The surface covered by the nanobody lay on a protein from Fusarium, listed only as "Chromosome 2, complete genome", of which the sequence used may be a single domain. It took in two short helical stretches, the loops that adjoined them and parts of several strands. No binding was measured in this work; all structures and effects described here were computed.

Target sequence: MAPSLDHVFTMRMYTSPAKAVVIPEAKGKNHRIIAFLTHGNIKGSGFEAELQPGGADWILRDPETNTGHLDVRVQFRNSEGHSFYIYFQGVLQIDDKWMEVFTGGPKARTLEFGENYWLSAPVLETSHPDFKWVERSEFVGELRWFIDEDGSVAVENAIYKVLPSSG

Starting nanobody: QVQLQESGGGLVQAGGSLRLSCAASGSVSRIKSMDWDRQAPGKQRELVATINVFGDTKYADSVKGRFTISRDNAKNTVYLQMNSLKPEDTAVYYCNARSWDDDDKRVQYWGQGTQVTVSS

Predicted starting complex, target first:
Amino acid sequence: MAPSLDHVFTMRMYTSPAKAVVIPEAKGKNHRIIAFLTHGNIKGSGFEAELQPGGADWILRDPETNTGHLDVRVQFRNSEGHSFYIYFQGVLQIDDKWMEVFTGGPKARTLEFGENYWLSAPVLETSHPDFKWVERSEFVGELRWFIDEDGSVAVENAIYKVLPSSG
Amino acid sequence: QVQLQESGGGLVQAGGSLRLSCAASGSVSRIKSMDWDRQAPGKQRELVATINVFGDTKYADSVKGRFTISRDNAKNTVYLQMNSLKPEDTAVYYCNARSWDDDDKRVQYWGQGTQVTVSS
Repeated sequence: MAPSLDHVFTMRMYTSPAKAVVIPEAKGKNHRIIAFLTHGNIKGSGFEAELQPGGADWILRDPETNTGHLDVRVQFRNSEGHSFYIYFQGVLQIDDKWMEVFTGGPKARTLEFGENYWLSAPVLETSHPDFKWVERSEFVGELRWFIDEDGSVAVENAIYKVLPSSG
Repeated sequence: QVQLQESGGGLVQAGGSLRLSCAASGSVSRIKSMDWDRQAPGKQRELVATINVFGDTKYADSVKGRFTISRDNAKNTVYLQMNSLKPEDTAVYYCNARSWDDDDKRVQYWGQGTQVTVSS
């Protein structure tokens, strides 16, 4: 019997592809992409908070395999003063659908979760006494591009708590 | 705003070569991809070549192996080297840029086009 997954939070983190920093051939043949995550929210399990400034994804792209290696640190706070700190590494298949969104092409659209390989291993910390269980849990995340009705671009991360097999 | 200015078109004999240039000015730091399209009389505009901010390139099958797209980031200029030209390559060639405006909305900018005529 395998471990199971329980959805607990979804983050929506807006980014401006126009302002992304790109460093081609950073220390070799890989490319650095720095995507700033400027505003948004986290919601789930009865918790809600707003994304705070200073977060980004420091993606390293391997152009031979079109694999992106994620490196994200983000922080959320709500009006009651409760905070989440979330960081993750992950793996992204940079396919044509992903690139179309990043480059602002005419076929850019919201992707559904699972349309490409885009997964994360989030680690969570919180000041909220009722959510300290996140610090004693393992998680996986599934990500997608989200484009809202006004054309703004976000990355969504659906975060799942990993539950041990109980077999 | 981004302004694109094409140059390098003209009349050339079949088998000859031309190099087109597209100089970008204005808010160029937001450009993530540059394309060359062409439109022959009575035909639909077609993508010829594209280069993105990473240097990845793609080509239409009809020009692969004969045309090369390249970019000089210091000059904000994209080039299309066209070798082994055929009469079928006769068209107006347009440079365009895929970018994001000040409100983070997708936007595409077009040059005015440059004529390429390939004679038999």

Residues were numbered sequentially along each chain, not by an antibody scheme. All substitutions were in the binder, and each mutant was built on and compared with the reference, the best design up to that point.

Phe54Tyr was strongly disfavored by the calculation. In CDR2, Phe54 had rested against target Val22, His31, Ile33, Met99 and Phe102, whereas the mutant could not be placed reliably on the target. This largely nonpolar patch probably accommodated the added hydroxyl poorly.

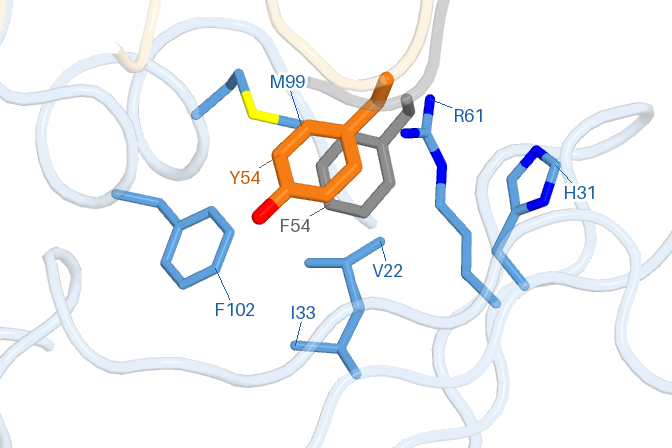
Phe54Tyr near target Val22, Ile33, Met99 and Phe102, with the old side chain in gray, the new one in orange and target residues in blue. Dashes in these pictures mark polar contacts in a single prediction; only those that persist from model to model count as bonds in the text.

Trp100Thr was predicted to bind far more weakly. The CDR3 tryptophan had covered target Pro17, Ala18, Gly104 and Val153 and hydrogen-bonded to the backbone of target Phe102. No dependable binding geometry emerged with threonine, which was presumably too short to span these residues.

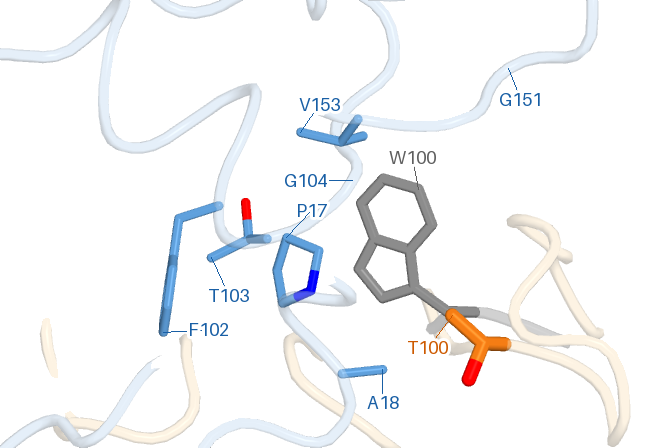
Trp100Thr with target Pro17, Ala18, Phe102 and Val153.

Arg98Asn/Trp100Tyr outperformed the starting design in silico and became the reference. Position 98 in CDR3 exchanged a salt bridge to target Glu100 for packing against target Gly104 and Gly105. Tyr100 retained the contacts with target Pro17, Gly104 and Val153, but hydrogen-bonded to the backbone of Val101 instead of Phe102. Binder Lys105 also reached target Gly151. The smaller pair may have fitted the glycine-rich loop better, although their contributions could not be separated.

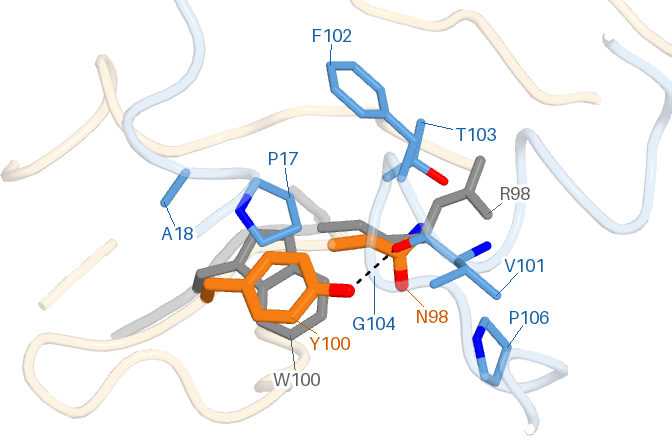
Arg98Asn/Trp100Tyr with target Pro17, Val101, Phe102 and Gly104.

Val28Thr/Asn98Arg/Ser99Ala/Tyr100Trp was computed to be unfavorable. Arg98 and Trp100 restored the salt bridge to target Glu100 and the bond to target Phe102, while position 28 stayed clear of the target and position 99 only grazed it. The result agreed with a preference for the Asn98 and Tyr100 pair, salt bridge notwithstanding.

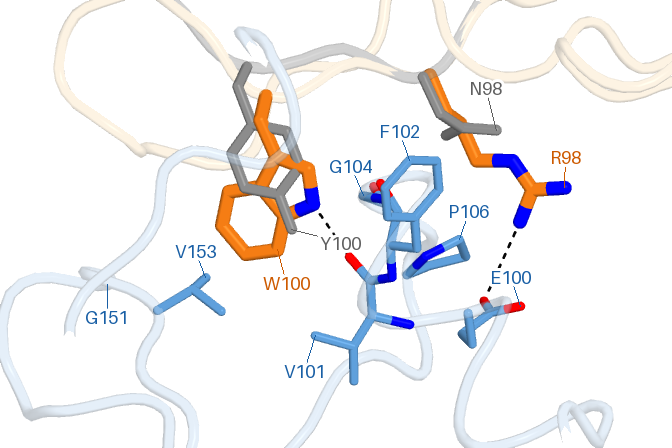
Asn98Arg and Tyr100Trp with target Glu100, Val101, Phe102 and Gly104.

For Lys32Val/Asp56Trp, binding was predicted to diminish sharply. Lys32 in CDR1 had hydrogen-bonded to the backbone of target Ala18, and Asp56 in CDR2 had formed a salt bridge with target Arg61. Neither replacement could reproduce these interactions, and either loss might have explained why no convincing complex was obtained.

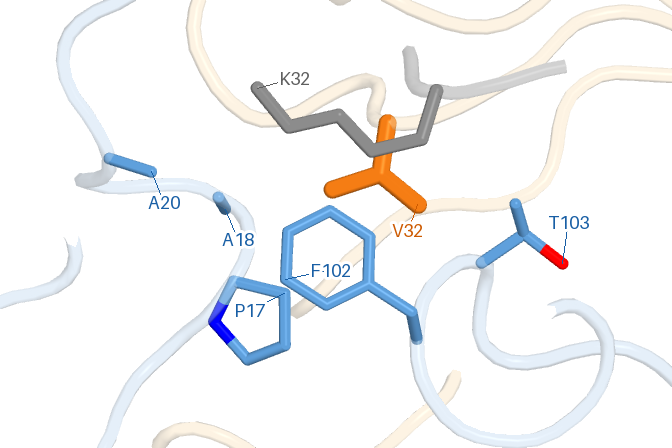
Lys32Val with target Pro17, Ala18 and Thr103.

Lys32Arg/Phe54Leu/Asn98Arg/Ser99Ala underperformed in silico. Arg32 bonded to the backbone of target Pro17 and Ala20 in place of Ala18. Leu54 kept most of the nonpolar patch and reached target Arg61 but lost His31, while Arg98 shifted from target Gly104 toward Pro106 and Ala99 remained peripheral. No single substitution could be held responsible.

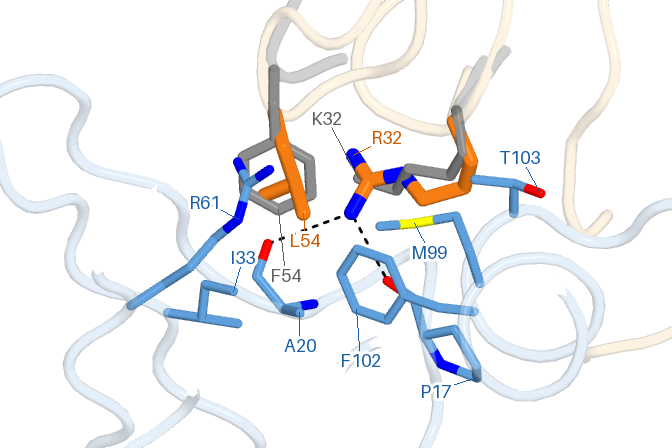
Lys32Arg and Phe54Leu with target Pro17, Ala20, Ile33 and Phe102.

Lys32Arg alone was predicted to bind much more tightly and was carried forward. Whereas lysine had bonded only to target Ala18, arginine engaged the backbone of Pro17, Ala18 and Ala20 and extended its packing to Pro17 and Phe102. A guanidinium group can donate hydrogen bonds to several carbonyls at once, which probably suited this helical turn. The gain came even though binder Arg30 now lay near the like charge of target Lys19. It also implied that the other substitutions in the preceding mutant had together been costly.

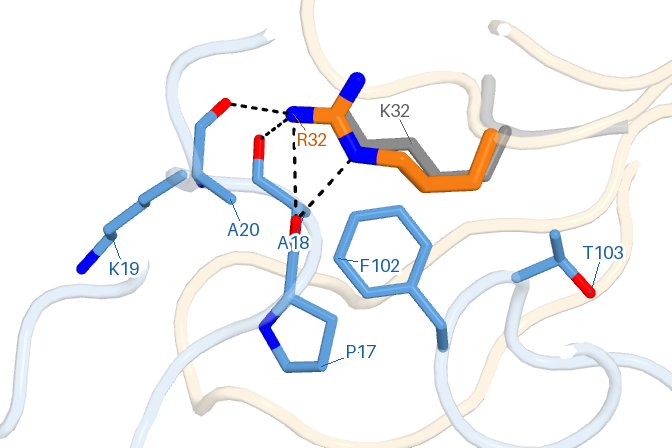
Lys32Arg with target Pro17, Ala18, Ala20 and Phe102.

The calculation disfavored Gln108Phe. The CDR3 glutamine had only brushed target Pro106, and phenylalanine settled against both Gly105 and Pro106. However, binder Arg106 lost its hydrogen bond to the backbone of target Gly104 and its packing on Gly105, moving toward Ala108. The new ring seemed to have displaced a more useful neighbor.

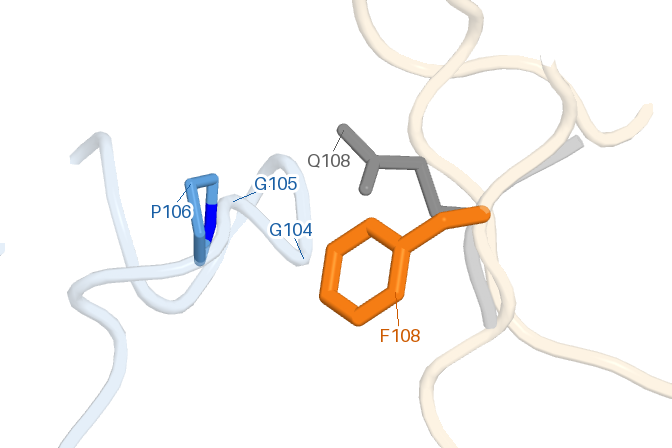
Gln108Phe with target Gly104, Gly105 and Pro106.

Phe54Leu/Asn98Arg/Ser99Ala/Asp103Asn was computed to be highly unfavorable. Leu54 again exchanged target His31 for Arg61, Arg98 lost target Gly104, and positions 99 and 103 made little or no contact. Binder Arg106 gave up its bond to target Gly104 for one to Ala108. The recurrence of the first three substitutions reinforced the case against that combination.

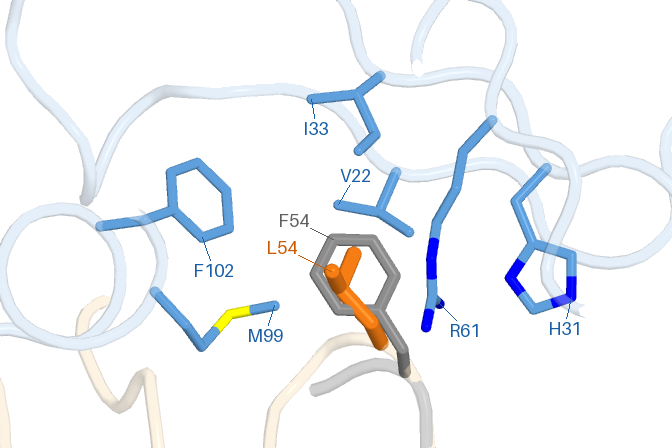
Phe54Leu with target Val22, His31, Ile33 and Arg61.

Asn52Leu/Asp56Asn/Ser99Asn/Tyr100Arg underperformed by a wide margin in silico, and its position on the target was uncertain. Asn52 in CDR2 and Ser99 had been marginal contacts. Likelier causes were the loss of the charge facing target Arg61 and of the ring lying on target Pro17 and Val153.

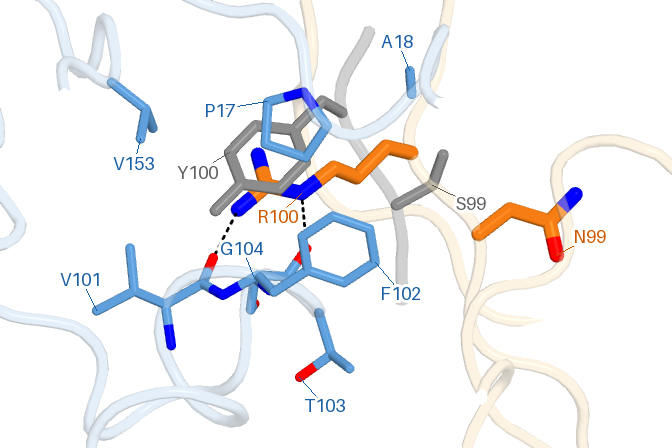
Ser99Asn and Tyr100Arg with target Pro17, Val101 and Val153.

Val28Thr left predicted binding essentially unchanged and was not retained. Neither side chain made a persistent contact from this CDR1 position, consistent with a neutral exchange away from the interface.

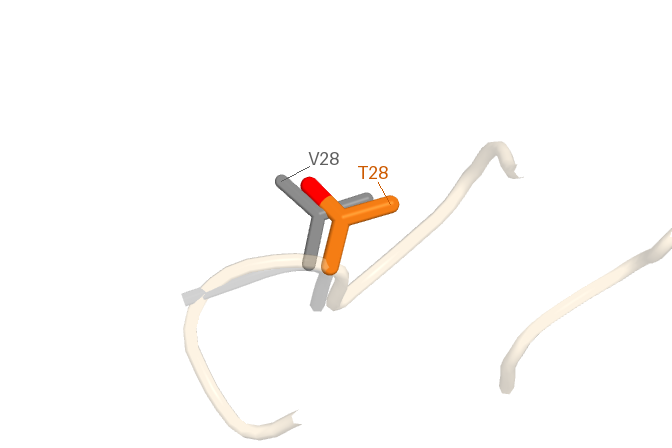
Val28Thr, with no target residue near enough to be drawn.

Ser33Lys/Asn52Phe/Asp56Phe/Lys105Ser was predicted to diminish binding severely. No credible arrangement of the complex was found. Larger side chains replaced Ser33 and Asn52, both beside target Thr103, and may have crowded it. The substitutions also removed the acidic partner of target Arg61 and the lysine that had bonded to target Ser152.

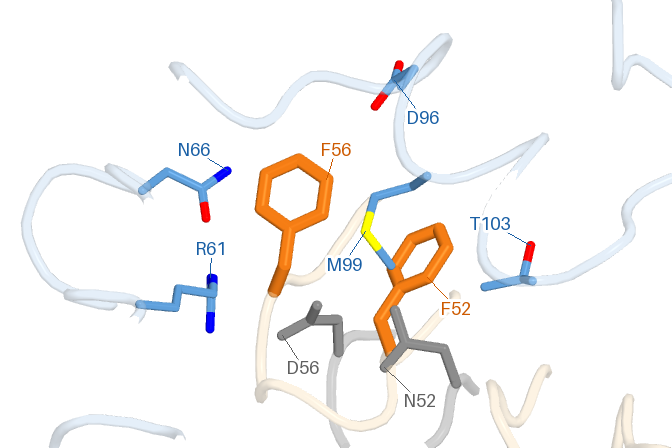
Asn52Phe and Asp56Phe with target Arg61, Met99 and Thr103.

Tyr100Phe was predicted to bind more weakly. The ring stayed on target Pro17 and Gly104 and gained Ala18 and Thr103, but lost Val153 and the hydrogen bond to the Val101 backbone. Since only the hydroxyl had been removed, that group probably helped to anchor the ring.

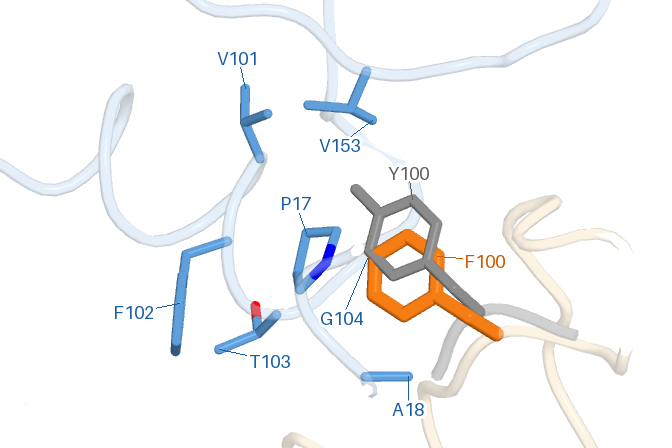
Tyr100Phe with target Pro17, Val101, Gly104 and Val153.

Ser29Asp/Arg30Ile/Thr57Ile/Ser99Gly was favored by the calculation and became the reference. Asp29 and Ile30 in CDR1 and Ile57 in CDR2 made no lasting target contact, and Gly99 only skimmed the surface. Replacing Arg30 sacrificed packing on target Ala18 but removed the positive charge near target Lys19. Binder Tyr100 and Asp104 gained contacts with Ala18, the latter also with Pro17, while binder Arg32 and Asn98 lost some packing. Reduced repulsion or a resettled CDR3 could have accounted for the gain, but no substitution was isolated.

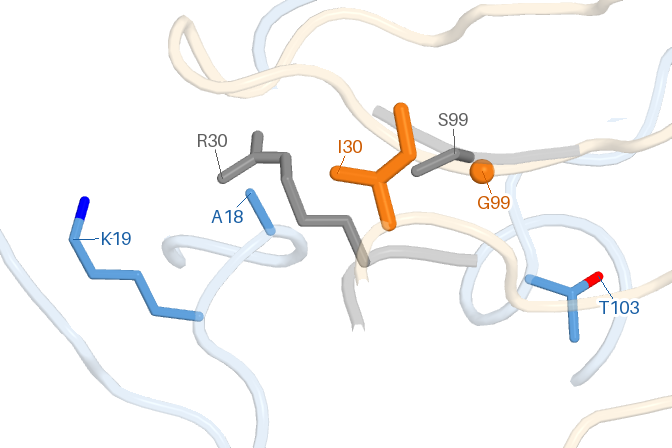
Arg30Ile and Ser99Gly with target Ala18, Lys19 and Thr103.

Phe54Tyr/Asn98Phe/Lys105Pro/Arg106Thr was heavily disfavored by the calculation and yielded no well-defined complex. Tyr54 had already had this effect alone. The CDR3 substitutions additionally put a bulky ring at the position facing target Gly105 and replaced the residues bonded to target Ser152 and Gly104, at a cost that could not be distinguished.

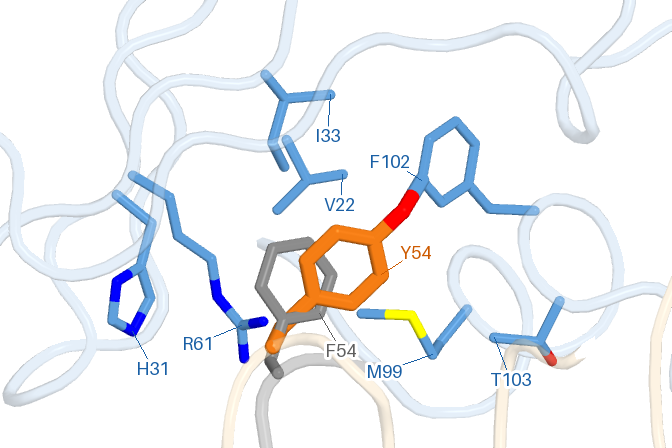
Phe54Tyr with target Val22, His31, Ile33, Met99 and Phe102.

With Arg32Tyr/Phe54Leu/Asp102Ser/Arg106Lys, the computed effect was very unfavorable. Tyr32 kept the backbone bond to target Pro17 but not that to Ala18, and Leu54 lost target Phe102. Lys106 bonded to the backbone of target Gly105 instead of Gly104, while position 102 remained at the fringe. Several modest losses may have added together.

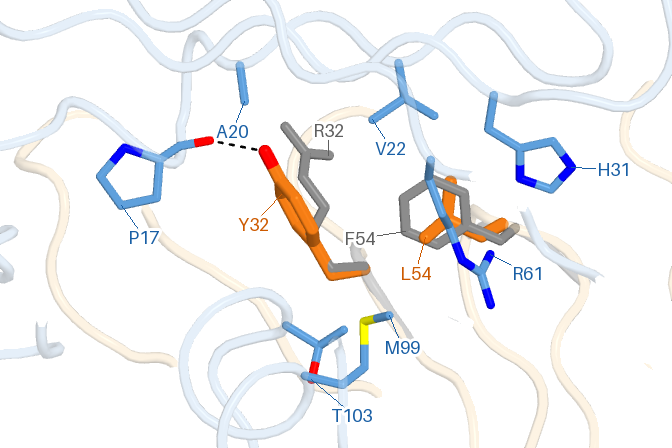
Arg32Tyr and Phe54Leu with target Pro17, Val22, His31 and Met99.

The best design overall therefore carried Ser29Asp/Arg30Ile/Lys32Arg/Thr57Ile/Arg98Asn/Ser99Gly/Trp100Tyr. It was predicted to bind much more tightly than the starting nanobody, through a confidently modelled interface.

Final nanobody: QVQLQESGGGLVQAGGSLRLSCAASGSVDIIRSMDWDRQAPGKQRELVATINVFGDIKYADSVKGRFTISRDNAKNTVYLQMNSLKPEDTAVYYCNANGYDDDDKRVQYWGQGTQVTVSS

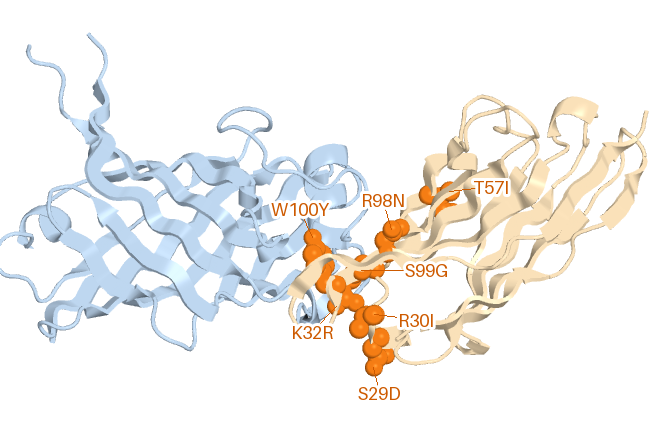
The whole final complex, with the target in pale blue, the binder in pale orange and side chains that differ from the start as orange spheres.

Taken together, the predictions favored arginine at binder position 32, bonding to the backbone around target Pro17 and Ala18, and phenylalanine at 54, on the nonpolar patch around target Val22, Ile33, Met99 and Phe102. At position 100 they favored an aromatic ring able to hydrogen-bond to the target backbone, best supplied by tyrosine paired with Asn98. Around this core, binder Asp56 and Lys58 formed salt bridges with target Arg61 and Asp96, and binder Asp104, Lys105 and Arg106 bonded to target Ser16, Ser152 and Gly104, respectively, although none of these was tested alone. The calculations argued against a hydroxyl on the ring at 54, a small side chain at 100 and a phenylalanine at 108 that appeared to dislodge Arg106. More tentatively, because the evidence came from combined substitutions, they also argued against leucine at 54, loss of the acid at 56 and a positive charge facing target Lys19.